Side-chain swaps in a minibinder against a bacterial forkhead-associated protein

The target is a bacterial forkhead-associated protein: MPKALTLIGISDTRVGQALVVNGRSTLLGSAPTCDIVMHDRMILPRHAELHVTLDRWFVIPLDPSAKVFVNGQPVTTKQRLEAGDLLTLGTVTFKTAIGELQERQVGAALRW

The starting minibinder has 63 residues: SNNDNEVTIEEITIDGITMYGLRYKGKLYGAFLSRKDAEAFVEKNKDLSPEEIIKKAKERFQQ

In silico complex, binder last:
């Protein structure tokens, strides 16, 4: 089974939230057409991509001016992400969770 | 009513970290680190359609 990636917000207004990364290639940016839309002042319209290949996750900046850091080190081309890494996109920092996804339903479903 | 119009809360564990994700039509959309926050979010928005609830969950990172 491919390993799943979740971005866990650890800075400011995103504490307590996690972003589930669906799919093999995910576009992140301020443009509304991105898969993950961020309205951070340092996020470009098309800022970065997240890719998974053979259970390895990567972050790829899409512009030389795109601020992308992994564990405080700038990413200029392509960087593999490991579980527990700190990924900074613009001014926002996430902790990465990478591993096999285990699920169970909790609570009653809400219906209309 | 039917299951296609349901948003469910699922406990998910990745890398030993437990989270509470919103599932709709087989996909997970966003996650909360607290079950109470996930339940409160859905309850607060229960008058919206499931599609609108999922849209709001995705927009949490748009500020």

Every structure and every effect on binding described here comes from computation, and none has been measured in an experiment.

1. The first design makes the swap D15F, and the predicted effect is negative. Binder Asp15 sits in a loop and rests against target Ala97, while the phenylalanine version cannot be placed reliably on the target. Aspartate is often comfortable in tight turns, so a bulky ring may suit this loop less well. The starting sequence remains the parent, the best design so far and the basis for the next.

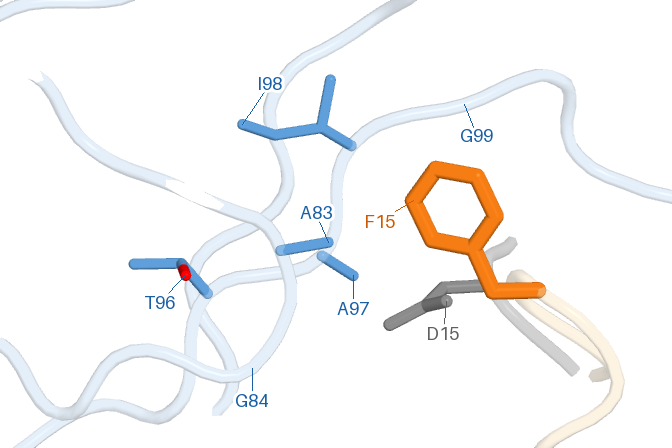
D15F near target Ala97, Ile98 and Gly99, with the old side chain in gray, the new one in orange and target residues in blue. Each close-up shows one of several predicted models, with close polar atoms joined by dashes; the text follows the consensus of the predictions, so the two can differ.

2. E11D+Q62A brings a large predicted gain. In the binder's first strand, Asp11 keeps the salt bridge and backbone hydrogen bond to target Arg104 but gives up contact with Val106. In the second helix, Ala62 still touches target Val37 and adds hydrogen bonds from its backbone to Arg14 and the backbone of His39. A smaller side chain may let the helix end settle closer, though this pair alone cannot show which swap matters. Both go into the new parent.

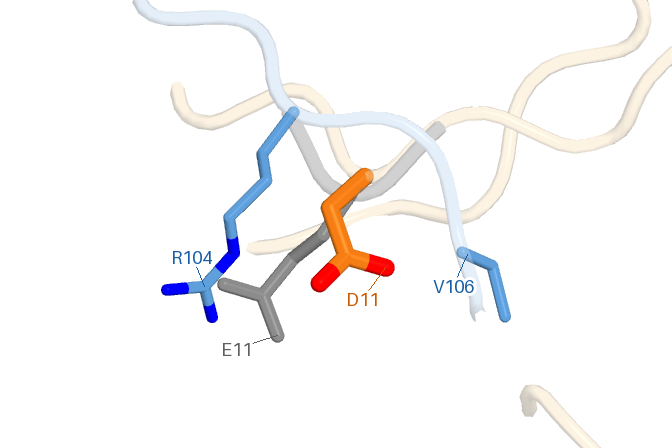
E11D beside target Arg104 and Val106.

3. With F32K+R35T, the predicted loss is large. Binder Phe32, in the third strand, only grazes target Gly16 and Gln17, and binder Arg35, in the first helix, has no consistent partner in the parent. The new complex is too uncertain to read, and those sparse contacts do not explain the loss. One possibility is that the original residues support the binder's own fold.

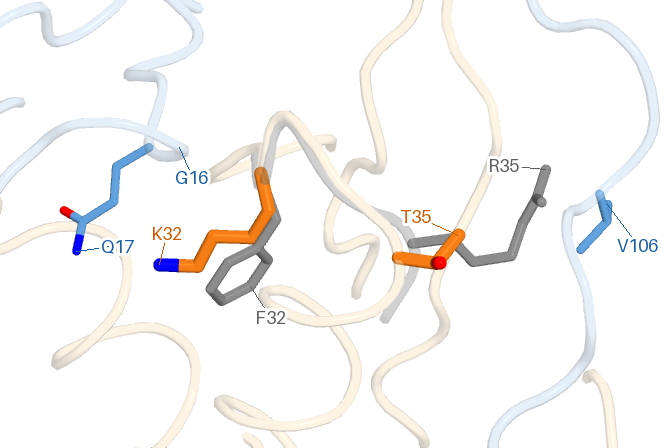
F32K+R35T with target Gly16, Gln17 and Val106.

4. The predicted effect of E39D+F61Y is strongly negative. Binder Glu39, in the first helix, makes no lasting contact. Binder Phe61, in the second, lies against target Gln17 and Leu19 while its backbone hydrogen bonds to Arg14. No dependable arrangement emerges after the swaps. Tyrosine's hydroxyl may be hard to accommodate here, but aspartate is also a poorer helix former than glutamate, so either could be responsible.

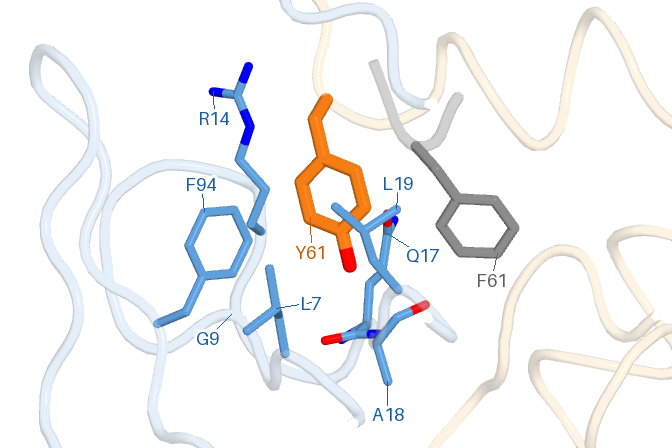
F61Y among target residues including Arg14, Gln17, Leu19 and Phe94.

5. Next comes V42L+A62Q, a large predicted loss. Binder Val42 belongs to the first helix and has no regular contact with the target, whereas Ala62 meets target Arg14, Val37 and His39. The altered binder's position is unresolved. Restoring glutamine may undo the close approach of the helix end, although the larger leucine could also disturb the binder internally.

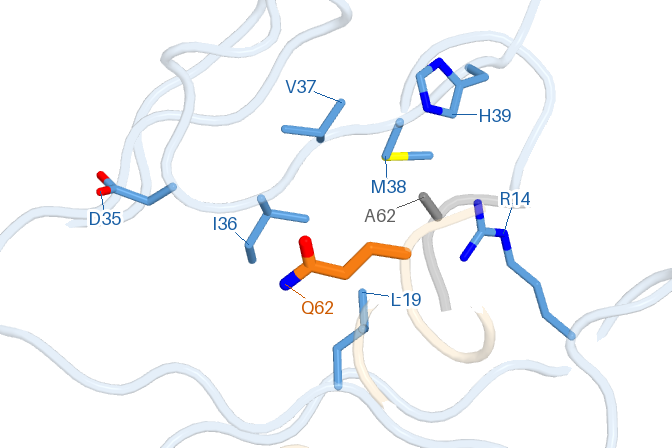
A62Q with nearby target residues, including Arg14, Val37 and His39.

6. F61M on its own has a strongly negative predicted effect. It replaces the binder ring that meets target Gln17 and Leu19 with a flexible chain, and no trustworthy bound structure results. Since methionine is also hydrophobic, greasiness alone seems insufficient here. The flat, rigid shape of phenylalanine probably matters.

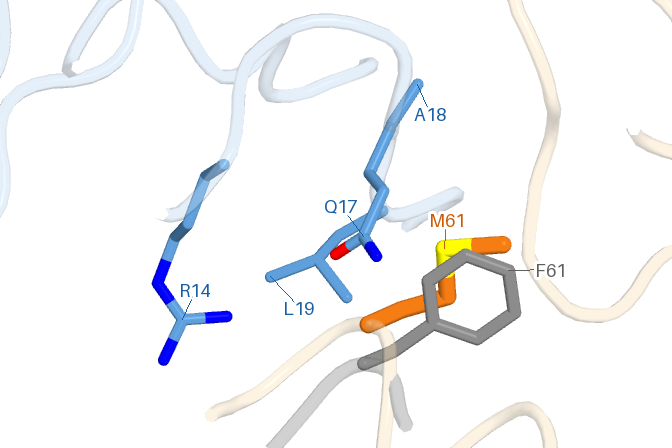
F61M beside target Arg14, Gln17, Ala18 and Leu19.

7. L28N yields a predicted gain. Like the leucine before it, Asn28 in the binder's third strand touches target Val20 and hydrogen bonds through its backbone to Asn22. Elsewhere, binder Asp11 stops leaning on target Arg104, and binder Arg60 loses a hydrogen bond to target Gln17. The site evidently accepts a polar side chain, but these contacts do not account for the improvement. Asn28 is carried into the new parent.

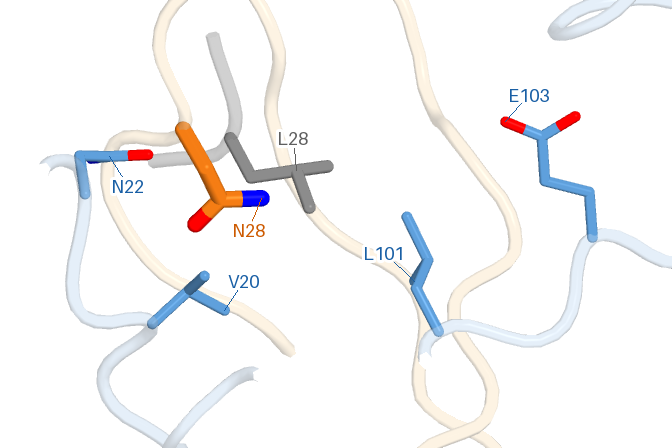
L28N with target Val20, Asn22, Leu101 and Glu103.

8. For D11P+A62E, the predicted effect is strongly negative. In this parent, binder Asp11 touches target Gln105, and binder Ala62 nestles against target Val37 and His39. Neither replacement can be located with confidence. Proline lacks the backbone NH used in strand pairing, and glutamate brings bulk and charge to a close contact, so both are plausible causes.

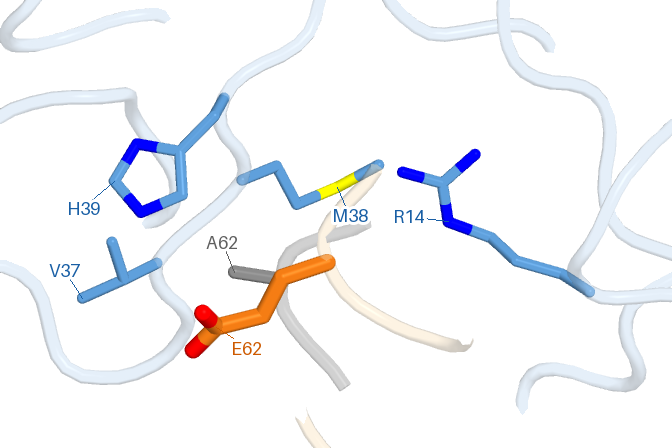
A62E beside target Arg14, Val37, Met38 and His39.

9. N28L+A62N produces a large predicted loss. The parent uses position 28 to meet target Val20 and Asn22, and position 62 to meet target Arg14, Val37 and His39. What becomes of these contacts is unclear in the new model. Leucine at 28 was compatible with a well-defined complex earlier, which casts more suspicion on Asn62, another side chain larger than alanine.

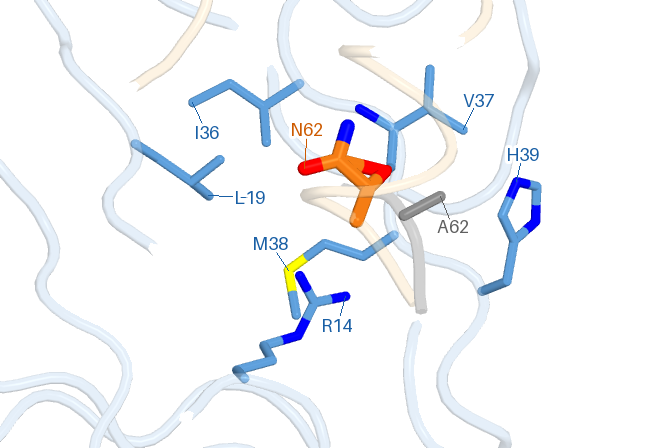
A62N among target residues including Arg14, Val37 and His39.

10. Combining Y20W+A31E gives a strongly negative predicted effect. Binder Tyr20, in the second strand, has no persistent target contact in the parent. Binder Ala31, in the third, pairs backbone to backbone with target Ala18. The variant finds no convincing fit. A charged glutamate might crowd that pairing, or tryptophan might strain the binder's sheet, and this design cannot separate the two.

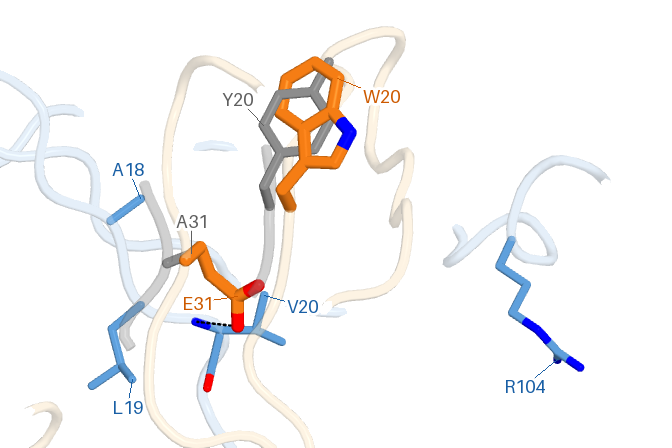
Y20W+A31E with target Ala18, Leu19, Val20 and Arg104.

11. A62W+Q63E results in a large predicted loss. Binder Trp62 keeps the backbone hydrogen bond to target Arg14 and reaches Leu19, Ile36, Met38 and Phe94, but abandons Val37 and His39, including the backbone bond to the latter. At the binder's tip, Gln63 only brushed target Thr13 and Arg14, while Glu63 bonds to Arg14 through its backbone. The new hydrophobic contacts may be a poor trade for alanine's close fit, though the added charge could also contribute.

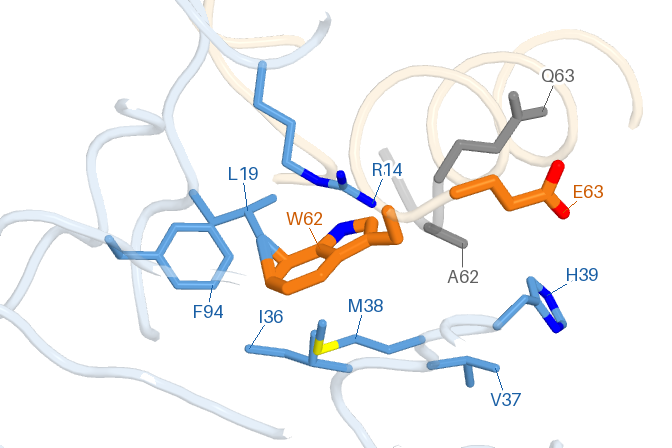
A62W+Q63E with target residues including Arg14, Leu19, Val37, His39 and Phe94.

12. The predicted effect of E10M+N45Y is positive. Binder Glu10 hardly reached target Gln105, whereas Met10 lies along target Glu103, Arg104 and Gln105. Position 45, in the binder's first helix, has no stable target contact before or after. Binder Asn28 also gains a hydrogen bond to target Glu103, and binder Asp11 and Phe32 settle against target Arg104 and Gln17, respectively. Methionine may help by covering the nonpolar stems of long side chains and removing a negative charge near Glu103, but its effect is not isolated. Both swaps join the parent.

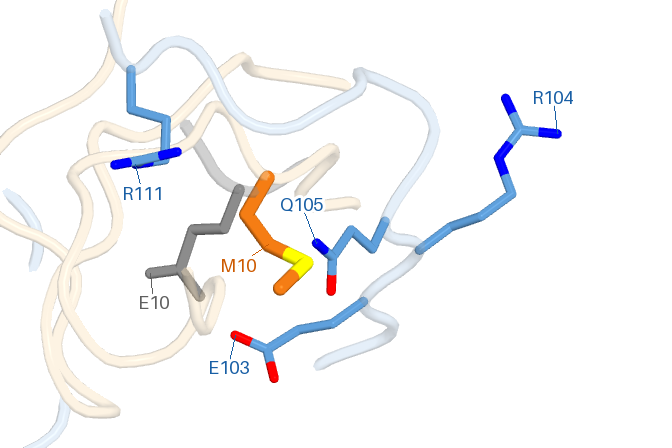
E10M beside target Glu103, Arg104, Gln105 and Arg111.

13. D11E+Y29E leads to a large predicted loss. Binder Glu11 preserves aspartate's contacts with target Arg104 and Val106. In the third strand, Tyr29 had no sustained target contact, and Glu29 merely skims target Asn22. Binder Val7 and Thr8 gain contacts with the target's tail, but binder Asn28 and Phe32 lose theirs with target Val20 and Gln17. That pattern suggests that replacing tyrosine, a good strand former, unsettles the third strand.

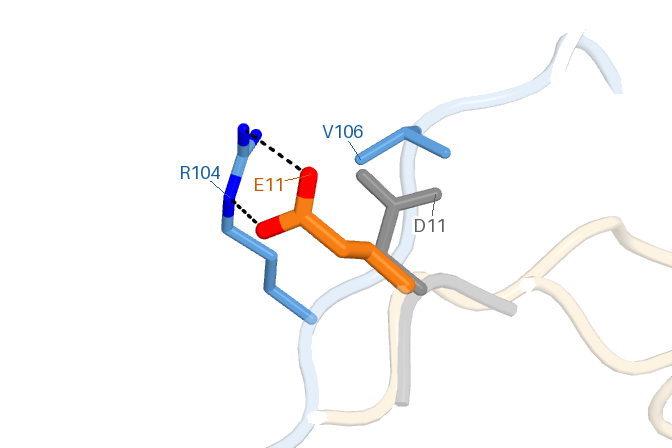
D11E, from D11E+Y29E, with target Arg104 and Val106.

14. Taken alone, D11E is predicted to be about neutral, and the parent stays. The binder's longer acid retains the salt bridge and backbone bond to target Arg104, while contact with target Val106 passes to binder Ile9. Either acid seems to serve. This points to Y29E as the main liability in design 13 and suggests, albeit in a different background, that Q62A drove the gain in design 2.

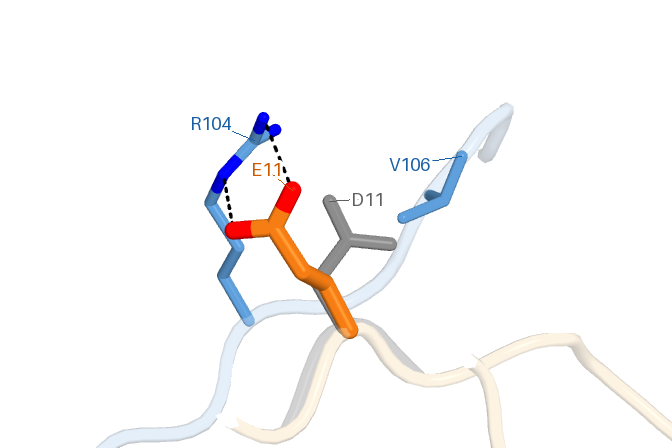
The single swap D11E beside target Arg104 and Val106.

15. N5D+D11E leaves predicted binding essentially unchanged. Position 5, in the binder's opening loop, does not engage the target consistently as either asparagine or aspartate. Binder Glu11 holds target Arg104 and Val106, and binder Ile9 and Tyr20 also pick up contacts with Val106. These additions bring no clear benefit, and neither swap is kept.

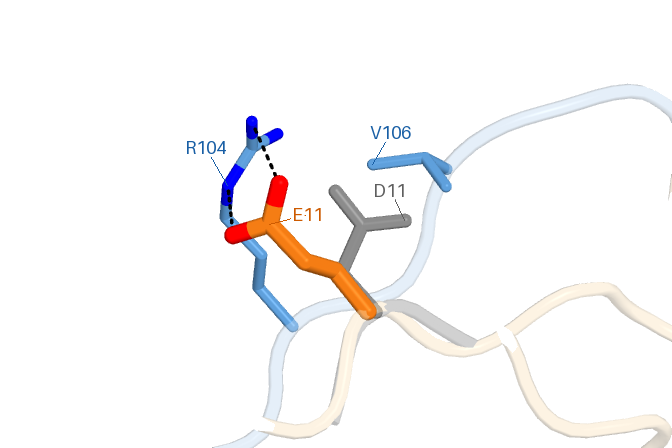
D11E, from N5D+D11E, with target Arg104 and Val106.

16. F61M, now made in the current parent, gives a large predicted loss. This time the contacts can be read: binder Met61 keeps its backbone hydrogen bond to target Arg14 but no longer rests on Gln17 or Leu19. Target Gln17 also loses its contacts with binder Phe32 and Arg60, and new ones from binder Met19 and Ala31 to target Ala18 do not compensate. The ring appears to organize a patch that extends beyond its own partners.

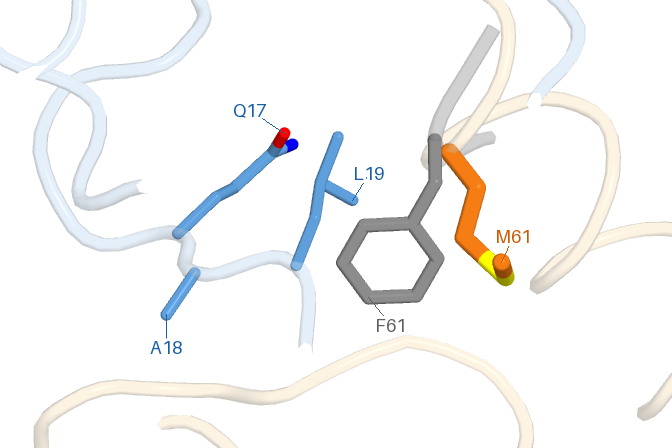
F61M with target Gln17, Ala18 and Leu19.

17. With D11E+N28L, there is no appreciable predicted change, so the parent is retained. Binder Glu11 again pairs with target Arg104. Binder Leu28 still touches target Val20, but exchanges asparagine's hydrogen bond to Glu103 for a backbone bond to Asn22. Because D11E alone was neutral, the earlier advantage of Asn28 seems to depend on the surrounding sequence.

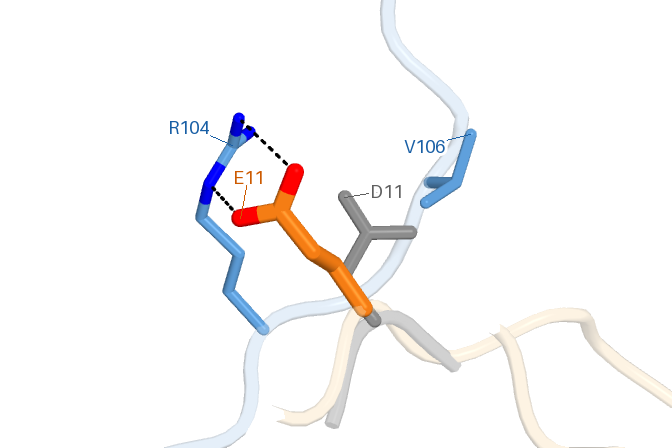
D11E, from D11E+N28L, with target Arg104 and Val106.

The best design overall is design 12, which carries E10M+E11D+L28N+N45Y+Q62A and shows a large predicted gain over the start, with a confidently modelled interface: SNNDNEVTIMDITIDGITMYGLRYKGKNYGAFLSRKDAEAFVEKYKDLSPEEIIKKAKERFAQ

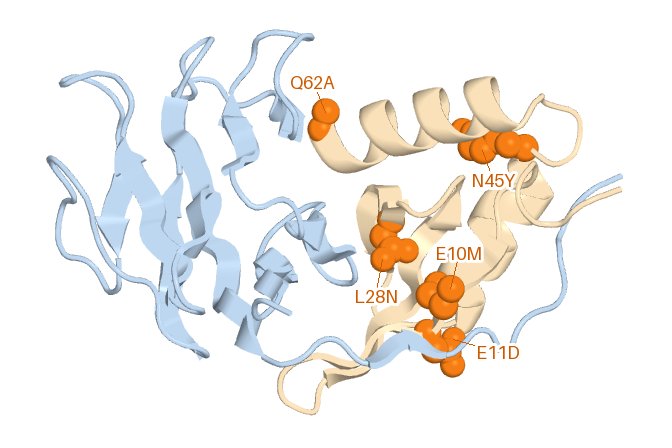
The whole final complex, with the target in pale blue, the binder in pale orange and the side chains that differ from the start as orange spheres.

The predictions favor a binder that pairs its backbone with two stretches of this target. Binder Asp11 and Thr13 bond to target Arg104 and Gln102, while binder Ala31 and Leu33 bond to target Ala18 and Gly16. Hydrophobic side chains accompany this pairing, with binder Ile14 against target Ala4, Ala97 to Gly99 and Leu101, and binder Ile17 and Met19 against target Ile8 and Thr6, though none of these three was varied.

Along the binder's strands, either acid at position 11 suits target Arg104. Methionine at 10 fits beside target Glu103 to Gln105, with the caveat that its predicted gain came together with Tyr45. Position 28 accepts asparagine or leucine against target Val20, with asparagine ahead in one background. The end of the second helix looks more selective: the models prefer phenylalanine at 61 against target Gln17 and Leu19, and a small alanine at 62, whose backbone reaches target Arg14 and His39.

The clearest swaps to avoid in the binder are F61M and D15F, each a predicted loss on its own, followed by Y29E. Larger residues at 62, tyrosine at 61, proline at 11, glutamate at 31 and lysine at 32 also warrant caution, although each was introduced alongside another swap. Even residues that scarcely meet the target deserve care, since they may hold the contacting strands and helix in place.